Substitutions in a nanobody modelled against YaaA

Target, the S4 domain protein YaaA from Bacillota: MAKHEIKGTQAVLFTCFCGIIYLIGHRQERTLTMIKIDTEFITLGQLLKMTDWISSGGEAKLAVKELKITVNGEKEDRRGRKLYPGDQISIEDKRYTIER

Starting nanobody (VHH, 121 residues): QVQLVESGGGLVQAGDSLRLSCAASGLTLSRYEMGWFRQAPGREREFVASIRLPSGRTYGTDSVKGRFAISRDNAKNTMYLQMNSLKPEDTAVYYCAADLSRDDDGPYKYWGQGTQVTVSS

Folding the sequences together gives this model.
């Protein structure tokens, strides 16, 4: 569930091994990015802005409908989706996990 | 018109258990979250636990991990918070909240009136 991309290790695919994921991904670098938050959760719209998929919060409403997004393997198209520590998010071919 | 009504609060001793209920009406969406928050006197309201529906995935803040369990009875539209091993620091007004994750809404727009939990040592 929260670890289906990382078996037994939270940061094994961090920046040091970005090339490993690229070989598996075939077309683009497939890295796991750890998103540190200081709150209990953030929203998907906030994640999109933090990761530069959008430039402003106003873009989030359309972006969540246009981008291929899953949270813990479920398709997500609502910018208000809350993301908690341990959640796994995929936006297009890029993967993120939430850490507190 | 979403309505949330908490019940089950009261005065208990440290180490006791208590079960809070949140009766919900007006919730017709297939995907949403419900949560429990609490506010002690002089402190800001803080997140306690939440459950996402229909999956049933739960989250709980660190201070209650292992002691509190959130659950939902879909047939009765009722969310529960089972509170075990209560401590005096758990004393607060407990609020039920719902988050429908609509594009124009902020998180947790709908709130109940709260139920008082007091844990004496």
């Amino acid at each position: 569930m929260a670890k289906h991309e990382i078996k037994g290790t939270q940061a094994v695919l961090f920046t040091c091994f970005c090339g490993i994921i690229y070989l598996i991904g075939h077309r683009q670098e497939r890295t796991l990015t750890m998103i540190k938050i200081d709150t209990e959760f953030i929203t998907l719209g906030q994640l999109l802005k933090m990761t530069d998929w959008i430039s402003s919060g106003g873009e989030a409403k359309l972006a969540v409908k246009e981008l291929k997004i899953t949270v813990n393997g479920e398709k997500e198209d609502r910018r208000g989706r809350k993301l908690y520590p341990g959640d796994q998010i995929s936006i297009e071919d890029k993967r993120y996990t939430i850490e507190r | 018109q979403v309505q949330l009504v908490e019940s089950g609060g009261g005065l208990v001793q440290a180490g006791d258990s208590l079960r809070l209920s949140c009766a919900a009406s007006g919730l017709t969406l297939s995907r949403y979250e419900m949560g429990w928050f609490r506010q002690a006197p002089g402190r800001e309201r803080e997140f306690v636990a939440s459950i996402r529906l229909p999956s049933g995935r739960t989250y709980g803040t660190d201070s209650v991990k292992g002691r509190f369990a959130i659950s939902r009875d879909n047939a009765k539209n009722t969310m529960y918070l089972q509170m075990n091993s209560l401590k005096p620091e758990d004393t607060a007004v407990y609020y039920c909240a719902a988050d429908l994750s609509r594009d124009d809404d902020g998180p947790y727009k709908y709130w109940g009136q709260g139920t008082q939990v007091t844990v004496s040592s």

The site is mostly loops. It includes a charged stretch of the target from E74 to K82, the aromatic residues F41 and Y84, and the acids E40 and D87. Numbering runs sequentially along each chain, without an antibody scheme, and substitutions are always in the nanobody. All structures and affinity changes here come from computation, and no measurement has confirmed them. Each variant is made from and compared with the working design, the best one so far.

1. The first variant has S to A at position 50 and Y to W at position 59, both in CDR2. S50 hydrogen-bonds to target Y84, and Y59 packs against it. Predicted affinity decreases, and no reliable pose emerges. The lost hydroxyl or the larger ring could each upset the fit around Y84.

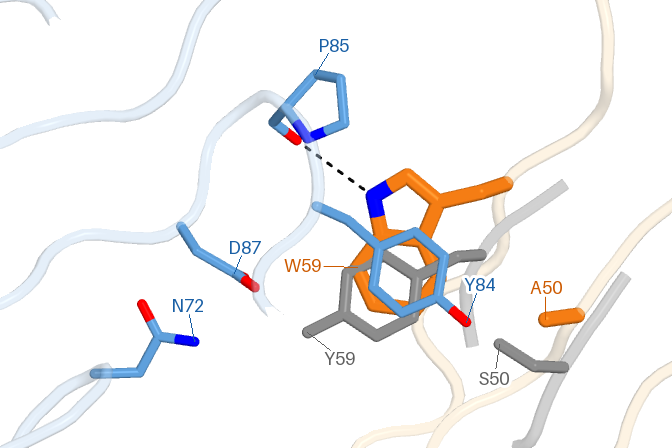
Y to W at 59 and S to A at 50 near target Y84 and D87, with old side chains gray, new ones orange and target residues blue. These views use one predicted model apiece and draw its polar contacts as dashes; the text counts only contacts that most of the models share.

2. Next come R to I at position 31 (CDR1) and D to S at position 103 (CDR3). R31 hydrogen-bonds to the backbone of target K75, while D103 touches target K61, pairs with K65 and bonds through its backbone to R79. The pair decreases predicted affinity and leaves the pose uncertain. Both remove polar interactions, so either may be responsible.

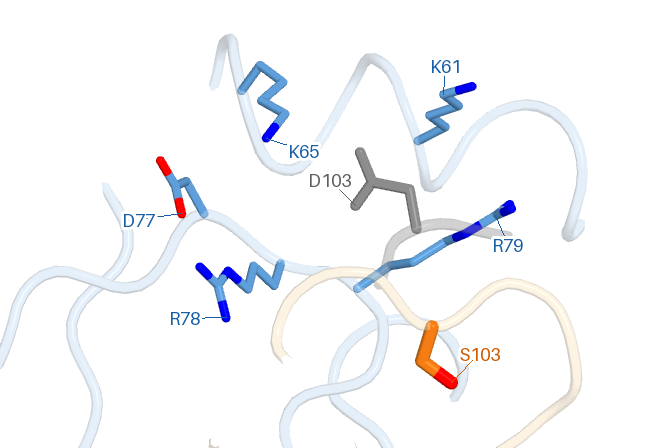
D to S at 103, laid onto the working design's pose near target K61, K65 and R79.

3. R to T at position 57 (CDR2) accompanies D to E at position 99 (CDR3). The original residues form salt bridges with target D87 and K82, respectively. Predicted affinity decreases, without a dependable model of the complex. Threonine cannot form the first bridge, and the longer glutamate may misalign the second.

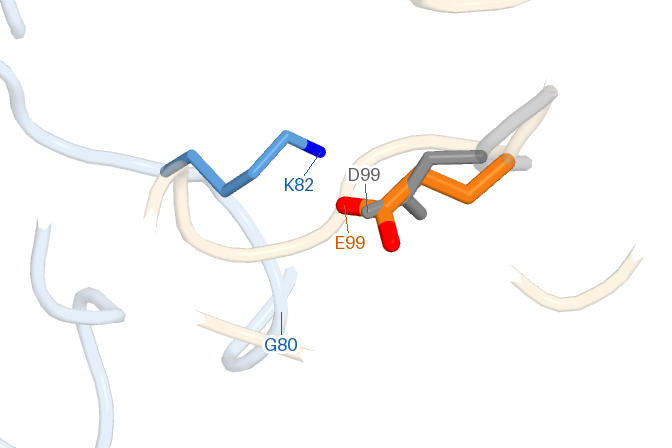
D to E at 99, overlaid on the working design's pose beside target G80 and K82.

4. Y to I at position 59 replaces a ring that rests on target Y84. Predicted affinity decreases, and the nanobody cannot be placed with confidence. A branched aliphatic side chain is probably a poor stand-in for a flat aromatic face.

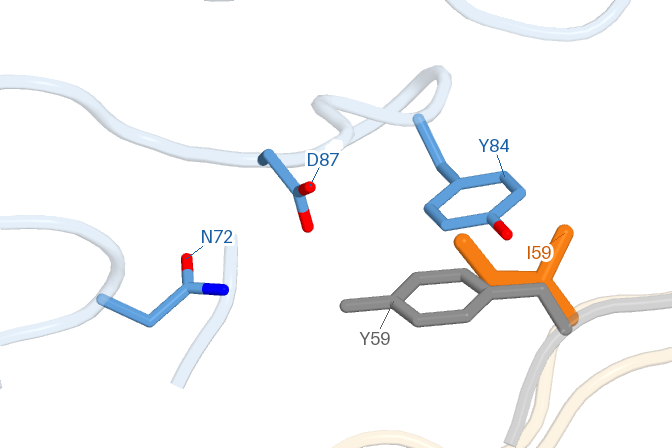
Y to I at 59, superimposed on the working design's pose near target N72, Y84 and D87.

5. R to L at position 57 changes the salt-bridge partner of target D87. The result is a decrease in predicted affinity, with no trustworthy pose. Leucine offers an acid no charge or hydrogen bond, which suggests the pairing matters.

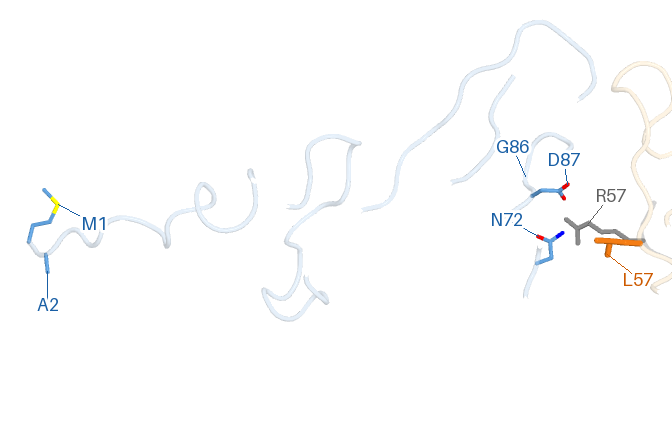
R to L at 57 near target N72, G86 and D87.

6. D to N at position 103 keeps the shape of the residue that meets target K61, K65 and R79. Predicted affinity decreases, and the binding mode is unresolved. With basic neighbours all around, the missing negative charge is the likely cause.

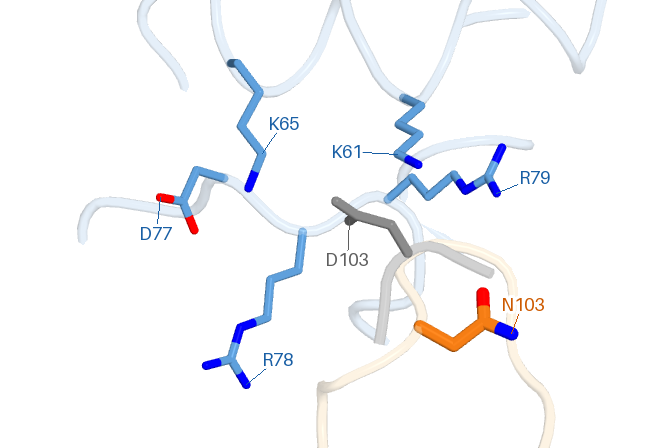
D to N at 103, laid onto the working design's pose among target K61, K65 and R79.

7. Y to F at position 59 removes only the hydroxyl from the ring lying against target Y84. Predicted affinity decreases, again with no convincing pose. Packing alone does not explain this, though the hydroxyl may have a role among nearby polar groups.

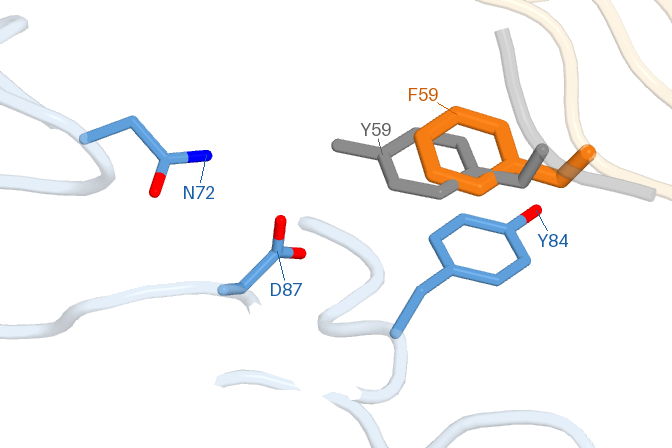
Y to F at 59 beside target N72, Y84 and D87.

8. This variant has P to D at position 107 and Y to D at position 108, in CDR3. Both original residues pack against target F41, and Y108 also against K82. Predicted affinity decreases, and no clear pose forms. Small acids presumably make poor cover for a hydrophobic ring.

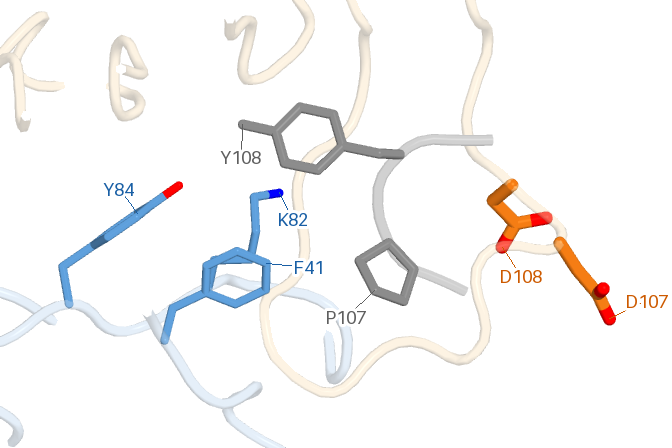
Y to D at 108 and P to D at 107, overlaid on the working design's pose near target F41, K82 and Y84.

9. R to Y at position 52 alters a CDR2 residue that forms a salt bridge with target E76 and lies against target R81, another positive charge. Predicted affinity increases greatly, and this becomes the working design. Y52 hydrogen-bonds to E76 and still packs on R81, so it probably keeps the useful contacts without the repulsion. Nanobody Y32 and E33 now engage target R78, and E33 trades its hydrogen bond to Y84 for one to the K82 backbone.

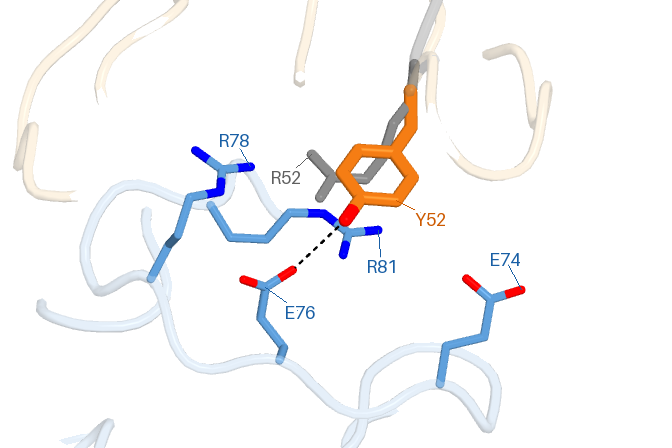
R to Y at 52 among target E76, R78 and R81.

10. Here the substitutions are L to S at position 29 (CDR1), R to D at position 102 and Y to F at position 108 (both CDR3). L29 has no stable contact, R102 pairs with target D77 but sits near K65, and Y108 packs on target F41 and hydrogen-bonds to Y84. Predicted affinity increases, and all three are carried forward. S29 stays out of contact, D102 grazes target R78, F108 packs on F41 and K82, and the nanobody's S101 backbone bonds to R78. Less positive charge against a basic surface may help, but no single substitution can be credited.

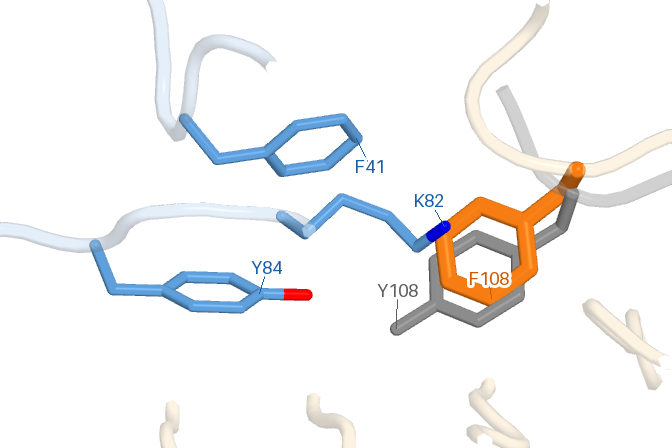
Y to F at 108 with target F41, K82 and Y84.

11. R to N at position 57 comes with D to E at position 105 (CDR3). R57 contacts target N72 and pairs with D87, and D105 rests on target R79. Together they decrease predicted affinity. E105 gains a salt bridge to R79, but N57 only brushes N72, and the bond from nanobody S101 to target R78 disappears. Losing the D87 pairing plausibly outweighs the gain.

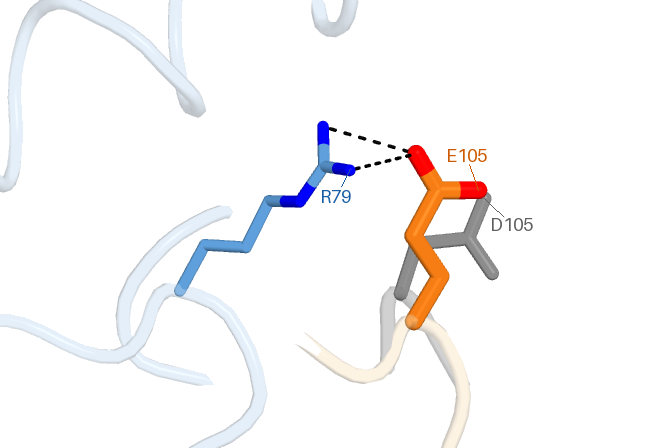
D to E at 105 next to target R79.

12. The next variant combines Y to F at position 52, S to D at position 101 (CDR3) and D to N at position 103. Y52 hydrogen-bonds to target E76 and R81, the S101 backbone bonds to target R78, and D103 touches target K61. Predicted affinity decreases sharply. F52 packs on R81 and Y84 without those hydrogen bonds, D101 merely rests on R78, and N103 hardly reaches target R79. Lost polar contacts are the likely cost, and N103 has already been unfavorable alone.

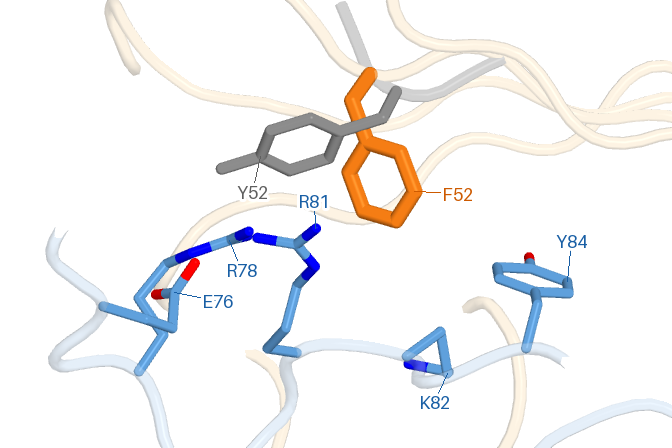
Y to F at 52 near target E76, R81 and Y84.

13. S to T at position 50 adds a methyl to a residue that hydrogen-bonds to target Y84. Predicted affinity decreases. T50 packs against Y84 without the bond, nanobody Y59 shifts from target D87 toward P85, and nanobody E33 stops packing on target K82. There seems to be little spare room here.

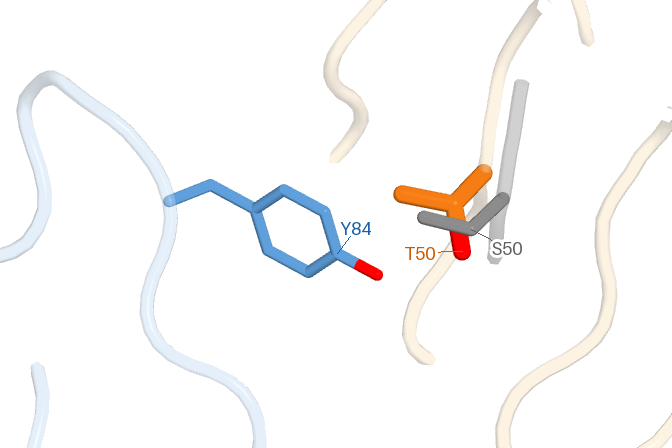
S to T at 50 beside target Y84.

14. Y to E at position 32 (CDR1) is paired with D to Y at position 105. The original residues lie against target R78 and R79, respectively. Predicted affinity is essentially unchanged, and the working design stays. E32 makes no lasting contact, while Y105 still packs on R79. Nanobody R31 picks up target E76 and R78 as D99 and S101 lose bonds to R78, so gains and losses may cancel.

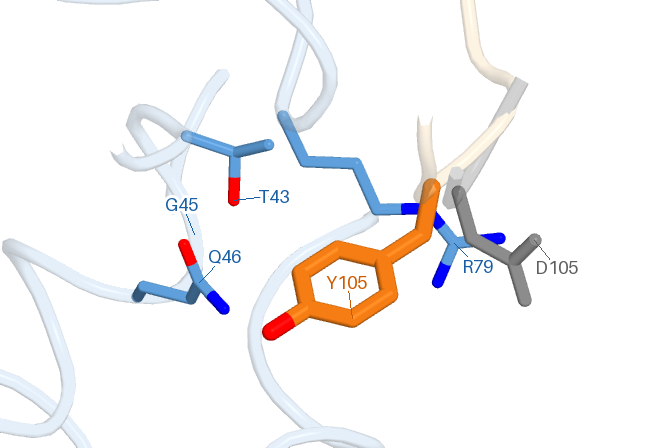
D to Y at 105 near target T43, Q46 and R79.

15. This variant carries Y to D at position 32, E to I at position 33 (CDR1) and R to N at position 57. Y32 packs on target R78, E33 pairs with target K82, and R57 meets target N72 and D87. There is a large decrease in predicted affinity, and no credible pose. Removing salt bridges at both 33 and 57 could explain it, though their shares are unknown.

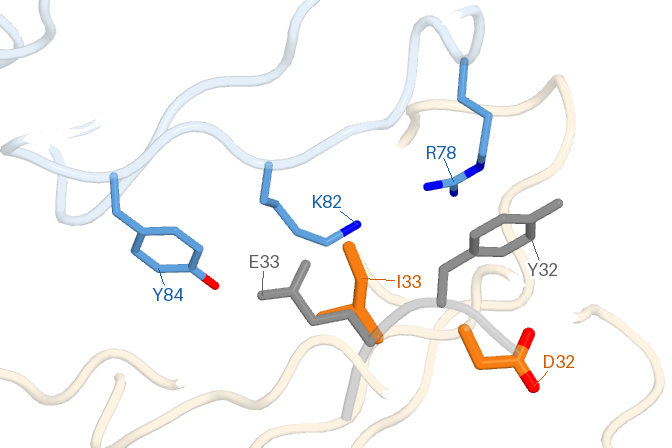
E to I at 33 and Y to D at 32, laid onto the working design's pose near target R78, K82 and Y84.

16. Y to F at position 32 goes with L to I at position 53 (CDR2). Y32 rests on target R78, and L53 has no consistent contact. Predicted affinity increases, and both join the working design. F32 only skims R78, and I53 remains out of contact. Nanobody R31 gains bonds to target E76 and R78, while E33 loses its salt bridge to K82 and D99 and S101 lose bonds to R78. Much the same rearrangement brings no gain in variant 14, so the contacts do not explain this result.

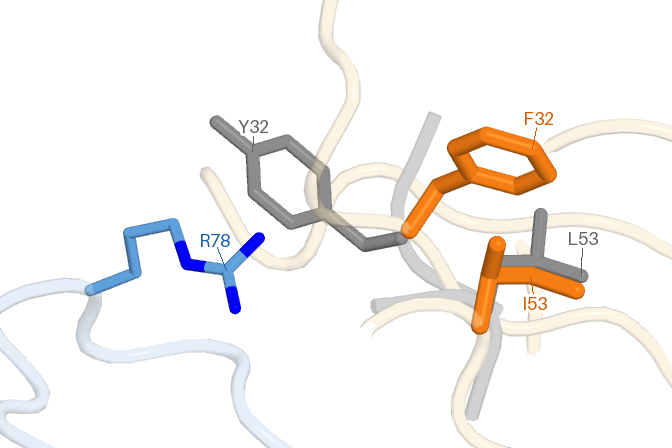
Y to F at 32 and L to I at 53 with target R78.

17. F to Y at position 32, Y to R at position 52 and F to Y at position 108 restore starting residues. F32 grazes target R78, Y52 hydrogen-bonds to R78 and packs on target R81, and F108 covers target F41 and K82. Predicted affinity decreases steeply. Y32 loses contact, Y108 leaves F41 and bonds to target Y84, and R52 pairs with target E76 but again crowds R81. Given variant 9, that repulsion is the leading suspect.

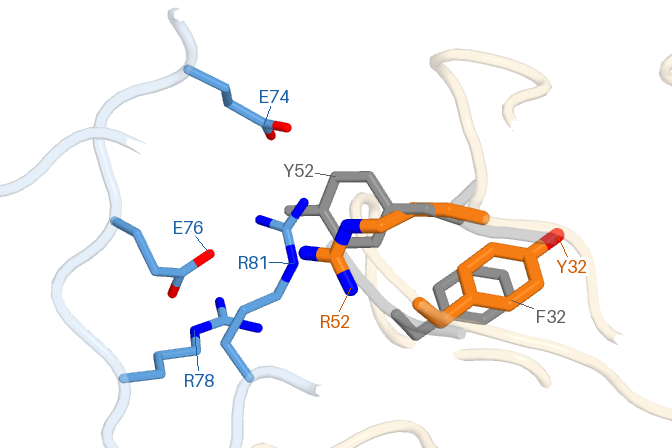
Y to R at 52 and F to Y at 32 near target E76, R78 and R81.

18. R to H at position 57 is combined with Y to R at position 59. R57 contacts target N72 and D87, and Y59 packs on target Y84. Predicted affinity decreases substantially, and the pose cannot be trusted. Histidine is shorter and mostly neutral, and arginine lacks the ring, so both contacts probably suffer.

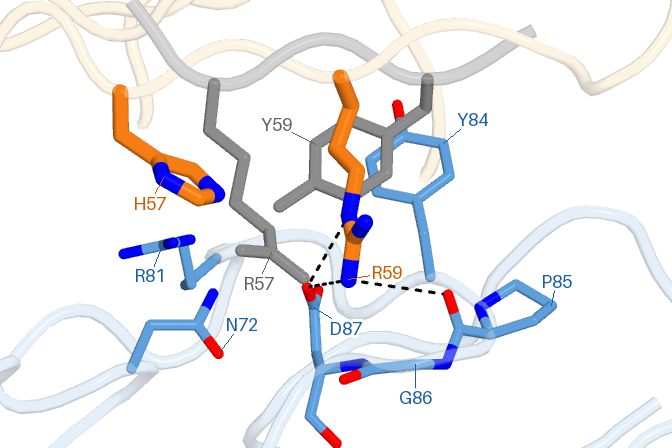
Y to R at 59 and R to H at 57 near target N72, Y84 and D87.

The best design overall is variant 16, which carries S29, F32, Y52, I53, D102 and F108. Its modelled interface is confident, and its predicted affinity is far above that of the starting nanobody.

Final sequence: QVQLVESGGGLVQAGDSLRLSCAASGLTSSRFEMGWFRQAPGREREFVASIYIPSGRTYGTDSVKGRFAISRDNAKNTMYLQMNSLKPEDTAVYYCAADLSDDDDGPFKYWGQGTQVTVSS

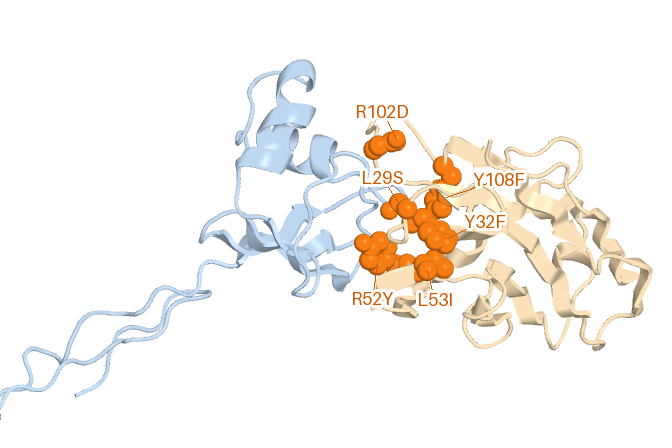
The final complex, with the target pale blue, the nanobody pale orange and side chains that differ from the start as orange spheres.

The predictions favor tyrosine at nanobody position 52, where it can pack on target R81 and hydrogen-bond nearby without adding positive charge. Around target Y84 they favor a small serine at 50 and tyrosine at 59, with framework F47 alongside and T61 bonding to target E40. Arginine at 57 suits target D87, and every variant replacing it fares worse. Target F41 appears to want a hydrophobic ring at 108.

The target's basic stretch is best met by acids: nanobody E33 and D99 at K82, and D102, D103 and D104 around R79. Nanobody R31 serves the neighbouring target acids E76 and D77, while positions 32 and 105 seem more tolerant. The predictions argue against a positive charge beside target R81, extra bulk at 50, neutralizing 103, or acids facing target F41.